Q: What is the target, and where does the binder sit?

A: It is a thioredoxin family protein from Synechococcales, possibly a single domain of it. The site covers one end of a helix and nearby loops. All structures and outcomes here come from computation, not experiment.

Q: The target sequence is: MAALPPLTLFSREGCCLCAGLADRLAALPLPPQLQVVDIDTDPALKARYDLEVPVLAVGRSSGLIELPRVPPRLRGDGLERWLGKALAALSPPPA

The first baseline, a 71-residue minibinder, is: GISYRDYYELHDLLGDEFIPVFNFWYKYKMSKNKKKLKKKAKKYKRKFKRLAKRIKGSKAAKRMQREINNQ

Predicted structure:
Amino acid sequence: MAALPPLTLFSREGCCLCAGLADRLAALPLPPQLQVVDIDTDPALKARYDLEVPVLAVGRSSGLIELPRVPPRLRGDGLERWLGKALAALSPPPA
Amino acid sequence: GISYRDYYELHDLLGDEFIPVFNFWYKYKMSKNKKKLKKKAKKYKRKFKRLAKRIKGSKAAKRMQREINNQ
């Protein structure tokens, strides 16, 4: 399995779903680098993500691109494969 | 209280629309100032009731409705 690129996790203190997703990512066979962003430090992030956390995103030349919602039961190899597929769907093949 | 097992079952049944509903009620239960959230609590009580109509026979849905009603 190819290594996952660095990911951003939009999160907040006390978010149990956020903590659970971060834990599942850290437990992957090849954990990605994870930049955790506290949405409560920025009013624009809070307005966008207040009830939507956790949200995963990846850097592209156009900026941060949000990933689809991670299915809640995925972990381990299944989660890794799902992430690879979601990331590939954001980057269409070269012409 | 609402458990992660109940979250997983309800998310399977209701899809991603359930995420903000769960996040609101989790935030509400943990809040030290519930008075500021009472208006939104009415909104999210109605939203959960609408979503729960899509499913039958779910003990997780019954538990969550009971928790919401006890607010």
């Amino acid at each position: 399995m190819a290594a996952l690129p660095p990911l951003t996790l939009f999160s907040r203190e006390g978010c149990c779903l956020c903590a659970g997703l971060a834990d599942r990512l850290a437990a992957l066979p090849l954990p990605p680098q994870l930049q955790v962003v506290d949405i409560d430090t920025d009013p624009a992030l809070k307005a966008r993500y207040d009830l939507e956390v956790p949200v995963l995103a990846v850097g592209r030349s156009s900026g941060l691109i949000e990933l689809p919602r991670v299915p809640p039961r995925l972990r381990g190899d299944g989660l890794e494969r799902w992430l690879g597929k979601a990331l590939a769907a954001l980057s269409p093949p070269p012409a | 209280g609402i458990s992660y097992r109940d979250y997983y079952e309800l998310h399977d049944l209701l899809g991603d629309e359930f995420i903000p509903v769960f996040n609101f009620w989790y935030k509400y239960k943990m809040s030290k100032n519930k008075k500021k959230l009472k208006k939104k609590a009415k909104k999210y009580k109605r939203k959960f009731k609408r979503l729960a109509k899509r499913i039958k026979g779910s003990k997780a849905a019954k538990r969550m409705q009971r928790e919401i009603n006890n607010q």

Assume it takes D16G, I19Y and Y26L. Is binding predicted to drop?

A: Yes, it is predicted to drop sharply. On binder helix 2, D16 and I19 lie against target R69, and Y26 against target C16. The variant cannot be placed reliably, and no single edit can be blamed.

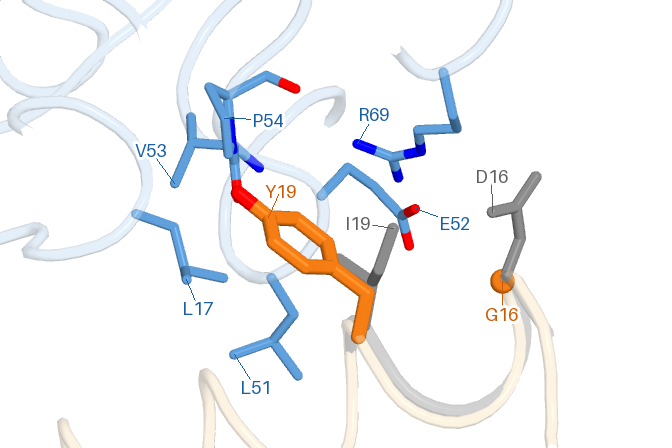
I19Y and D16G laid onto the earlier pose near target E52 and R69, with old side chains gray, new ones orange and target residues blue. Throughout, dashed lines are the polar contacts of just the one model drawn; the text follows the consensus of the predictions, so the two can differ.

Q: Would a variant with H11L, Y26Q and Y44V be preferred over the baseline?

A: No, the baseline is predicted to bind better. Binder H11, Y26 and Y44, on three different helices, touch target P72, C16 and L51 respectively. Each loses its ring, and the new contacts are uncertain.

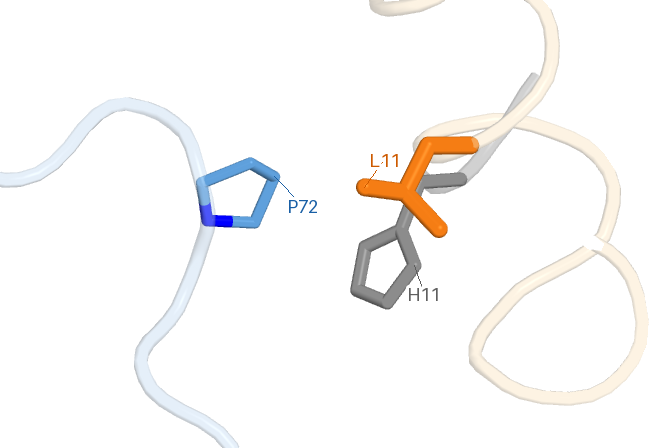
H11L beside target P72.

Q: Claim: the Y26R variant and the baseline bind about equally. True or false?

A: False; the variant is predicted to bind worse. A flexible, charged arginine may be a poor substitute for the ring against target C16, though there is no dependable structure to confirm that.

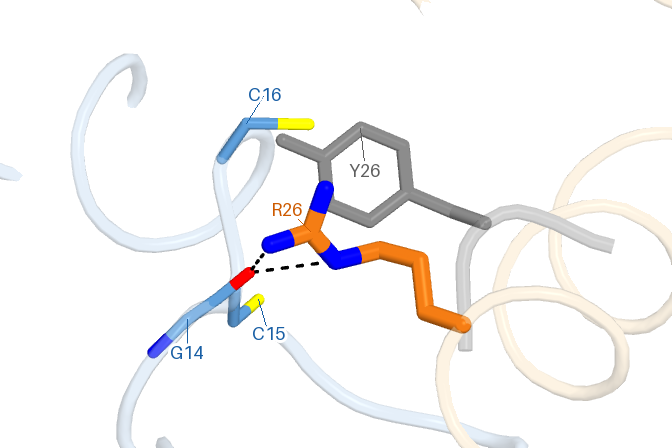
Y26R near target G14, C15 and C16.

Q: If the baseline acquires I19L and F24I, which way does binding move?

A: Downward, by prediction. Binder I19 meets target R69, and F24 meets target L51. Both stay hydrophobic, which suggests shape matters, but the variant's placement is unresolved.

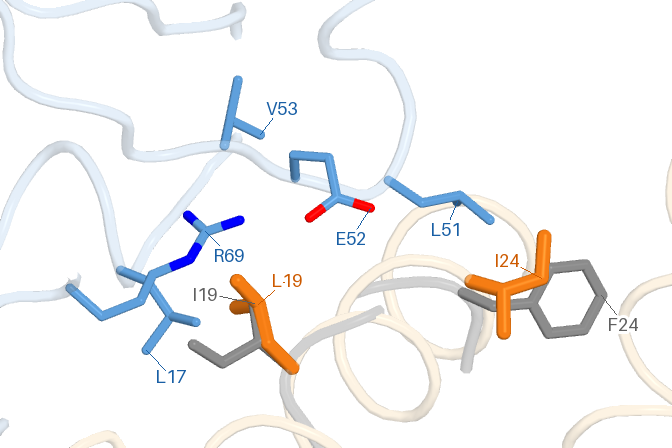
I19L and F24I near target L51 and R69.

Q: Assume Y4W, Y8V and H11R are introduced. Is binding predicted to drop?

A: Yes, a large drop is predicted. On binder helix 1, Y4 hydrogen-bonds to the backbone of target C16 and L17, while Y8 and H11 rest on target P72. Without a trustworthy model of the variant, the cause stays open.

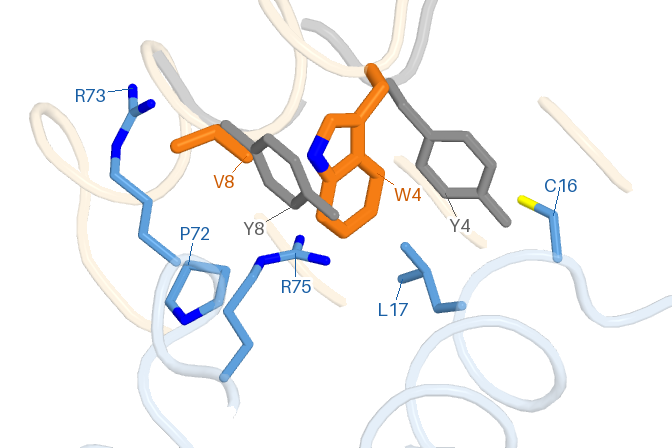
Y4W and Y8V laid onto the earlier pose near target C16, L17 and P72.

Q: Would Y4K alone be preferred over the baseline?

A: No; neither is predicted to bind better, so the baseline stays. Lysine only grazes target C16, giving up the tyrosine's backbone bonds, and binder F24 and Y26 lose their packing. Possibly in compensation, binder D12 settles against target R73, and binder K27 is no longer near the like-charged target R12.

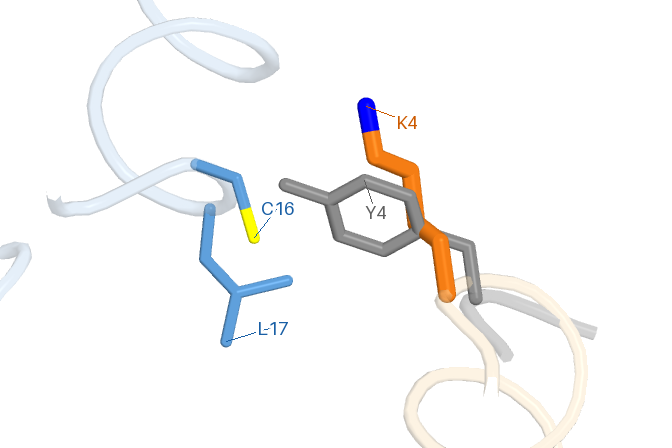
Y4K beside target C16 and L17.

Q: Claim: P20L leaves binding about the same. True or false?

A: False; predicted binding is far worse. Binder P20, in helix 2, sits against target L51. Leucine may be too bulky there, although its position cannot be modelled with confidence.

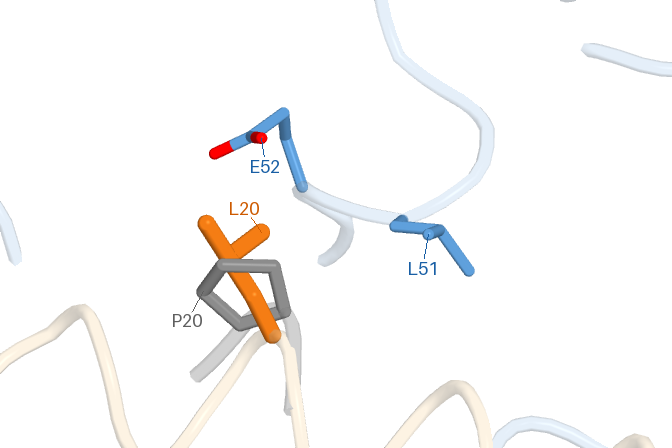
P20L laid onto the earlier pose near target L51 and E52.

Q: Suppose a step brings E9G, D12E and F22H. Where does binding go?

A: Far upward, by prediction, and this becomes the baseline. Binder H22 keeps the phenylalanine's contact with target C16 and L17, adds C15, and hydrogen-bonds to the C16 backbone, which a phenyl ring cannot do. Binder E12 trades the aspartate's salt bridge to target R73 for a backbone hydrogen bond with it and packing against P72 and R73. Binder G9 loses a faint touch on that arginine. The whole binder also shifts, bringing its Y8 to target G20, so no edit earns sole credit.

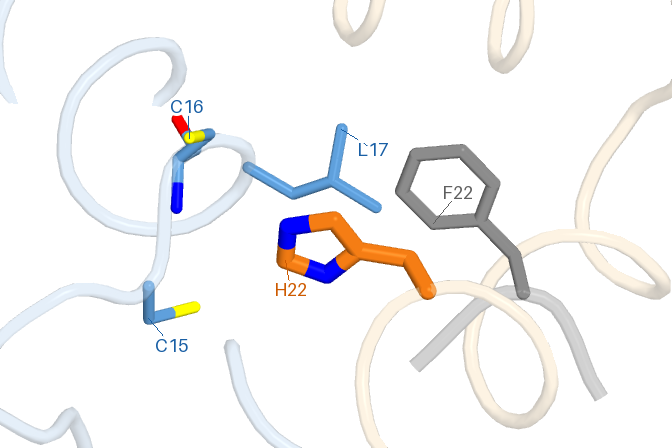
F22H beside target C15, C16 and L17.

Q: Assume Y8N is added. Is binding predicted to drop?

A: No, it is predicted to rise greatly, and the edit carries forward. Binder Y8 touches target C16 and G20 and bonds to the G20 backbone. N8 instead bonds to the backbone of target C16 and lies against L17, while binder Y4 gains contact with target G20 and a hydrogen bond to D23. A short amide seems well matched to this helix end.

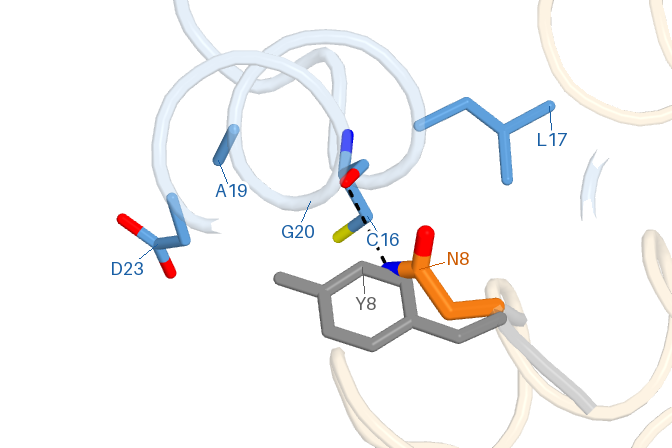
Y8N near target C16, L17, G20 and D23.

Q: Would I19H be preferred over this baseline?

A: No, the baseline is predicted to bind far better. Histidine keeps the isoleucine's contacts with target E52 and R69, and adds hydrogen bonds to R69 and the backbone of E52 and V53. However, binder Y4 loses target A19, and binder E12 loses target P72. Perhaps the new bonds do not repay the cost of burying a polar ring.

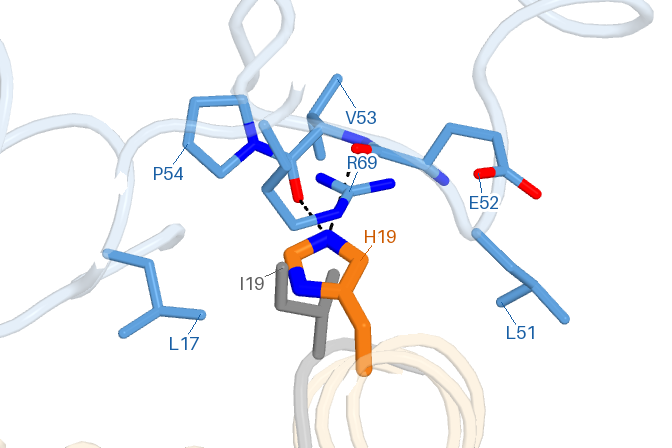
I19H among target E52, V53 and R69.

Q: Claim: I19Y with K27R binds about as well as the baseline. True or false?

A: False; it is predicted to bind far worse, with no reliable placement. Binder I19 fits against target E52 and R69, and binder K27 forms a salt bridge with target D50. Arginine keeps the charge, so the bulky tyrosine is the likelier culprit, though this step does not isolate it.

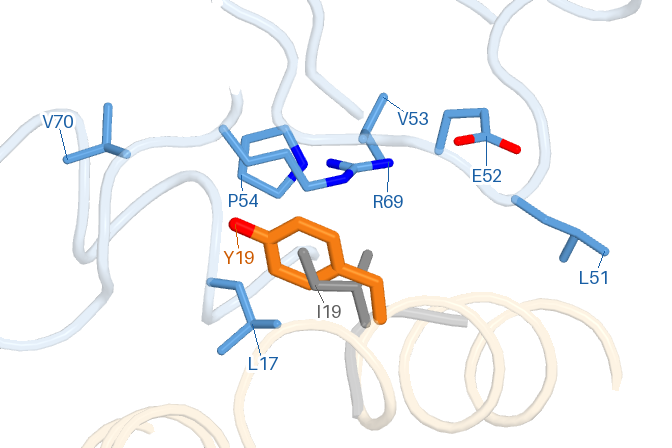
I19Y near target E52, V53 and R69.

Q: If the baseline acquires N8E, H11E and R63K, which way does binding move?

A: Steeply downward in the prediction. Binder position 8 leaves target C16 and L17 for P72 and salt bridges with R24 and R75. Binder E11 keeps target P72 but loses L17, and position 63, on helix 4, has no steady contact either way. Binder D16, H22 and N23 also lose contacts. The new charge pairs apparently cannot replace the original fit.

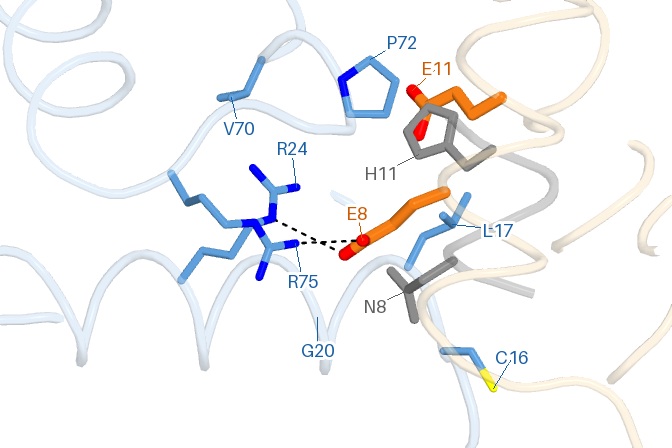
N8E and H11E near target L17, R24, P72 and R75.

Q: Assume N8I and I19L are introduced. Is binding predicted to drop?

A: Yes, it is predicted to fall a long way. Binder I8 touches target L17, P72 and R73, but its side chain cannot make the asparagine's bond to the C16 backbone. Binder L19 keeps target R69 and loses E52. Either loss could contribute.

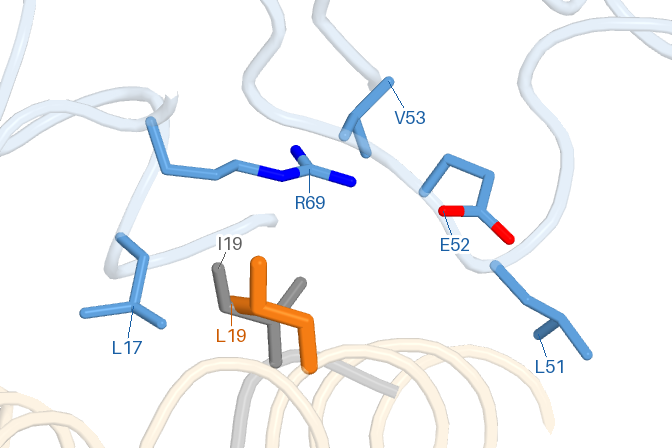
I19L near target E52 and R69.

Q: Would N8F be preferred over the baseline?

A: No, the baseline is expected to bind better. Phenylalanine covers target C16, L17 and G20 without the backbone bond, and binder Y4 loses its hold on target A19, G20 and D23. Hydrophobic bulk appears to be worth less here than a small polar group.

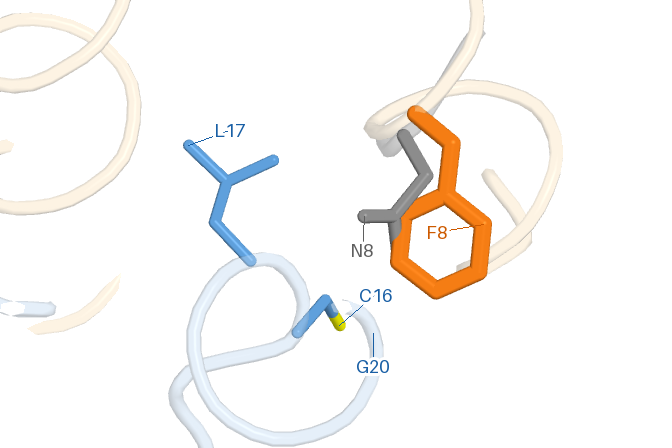
N8F beside target C16, L17 and G20.

Q: Claim: Y7V with N8T matches the baseline. True or false?

A: False; predicted binding is worse. Binder V7 keeps target C16 and adds L17, but T8 only brushes them, and binder H22 loses target C15. Threonine is polar, yet probably too short to make the asparagine's backbone bond.

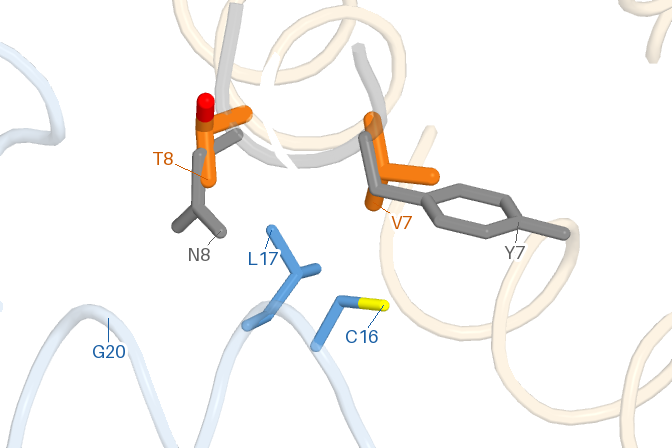
N8T and Y7V near target C16, L17 and G20.

Q: If the baseline takes N23Q, where does binding go?

A: Probably nowhere; the prediction is flat, and N23 stays. This helix 2 asparagine bonds to the backbone of target L51 and V53. Glutamine touches both and keeps the V53 bond, exchanging the other for one to target R12, seemingly an even trade.

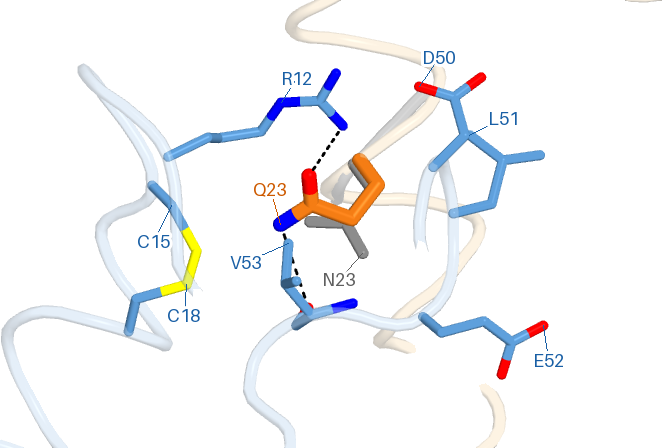
N23Q among target R12, L51 and V53.

Q: Assume F18M and Y26S are introduced. Is binding predicted to drop?

A: Yes, the predicted drop is large. Binder F18 scarcely reaches target L17, while Y26 now lies against target E13 and G14. Serine may offer too little surface, or F18 may support the binder's fold, but the variant's placement is too uncertain to tell.

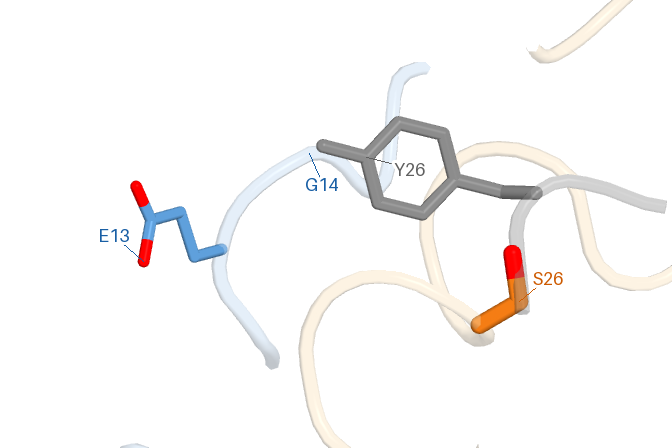
Y26S laid onto the earlier pose beside target E13 and G14.

Q: Would Y4A with Y26V be preferred over the baseline?

A: Yes, it is predicted to bind better, and it becomes the baseline. Binder A4 keeps target C16 while giving up A19, G20 and D23; binder V26 keeps target G14 and gives up E13. Binder M30 now reaches target E13, and H22 gains a bond to the target L17 backbone while losing C15. Binder N23 loses its bond to target L51. Smaller side chains may let the helices seat better, but the contacts alone do not settle it.

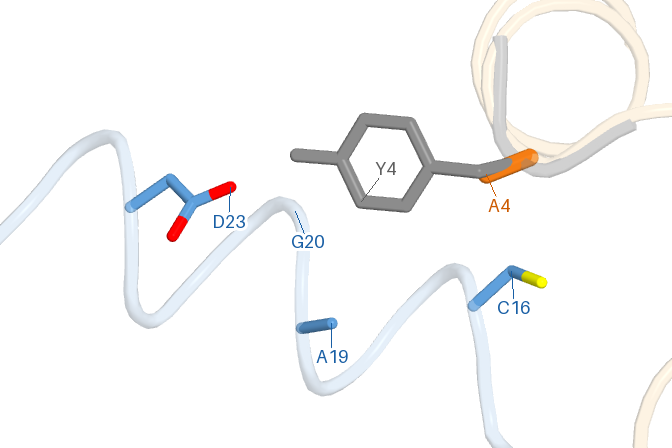
Y4A near target C16, A19, G20 and D23.

Q: Claim: adding L13W and N23Y leaves binding about equal. True or false?

A: False; the variant is predicted to bind far worse. Binder L13 only skims target R73, whereas N23 hydrogen-bonds to target R12 and the V53 backbone. Tyrosine may not fit where the amide does, but no dependable structure emerges, and tryptophan could share the blame.

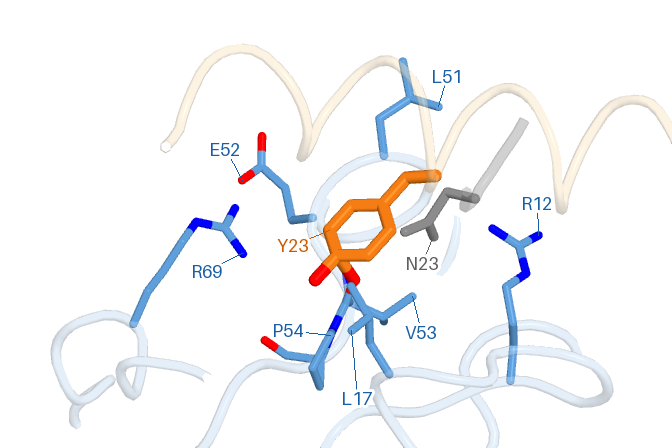
N23Y near target R12, L51 and V53.

Q: Which design ranks best overall?

A: The one carrying Y4A, Y8N, E9G, D12E, F22H and Y26V. Its interface is modelled confidently, and it is predicted to bind far better than the start. Its sequence is: GISARDYNGLHELLGDEFIPVHNFWVKYKMSKNKKKLKKKAKKYKRKFKRLAKRIKGSKAAKRMQREINNQ

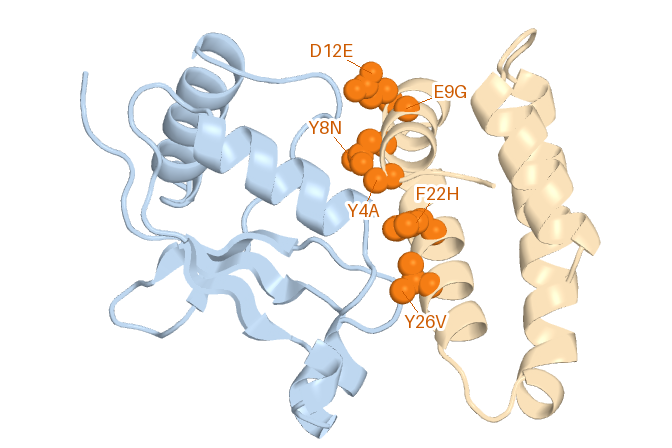
The final complex, with the target pale blue, the binder pale orange and side chains that differ from the start as orange spheres.

Q: What does this target want from a binder?

A: The predictions favor compact polar side chains that hydrogen-bond to its backbone around C16 and L17. Binder N8 has the clearest support, while H22 arrives alongside other edits. On the target loop from D50 to V53, they favor isoleucine at binder position 19, proline over leucine at 20, and either amide at 23.

Around that core, the model has binder H11 and E12 against target P72, E12 paired with target R75, and binder K27 paired with target D50. Small hydrophobic residues at binder positions 4 and 26 are favored in combination.

The predictions disfavor aromatic rings at binder position 8, histidine at 19 and, in the starting design, arginine at 26. Tyrosine at 19 or 23 and serine at 26 also fare poorly, though only seen with other edits. Extra hydrogen bonds or salt bridges are not enough when they come at the expense of the existing fit.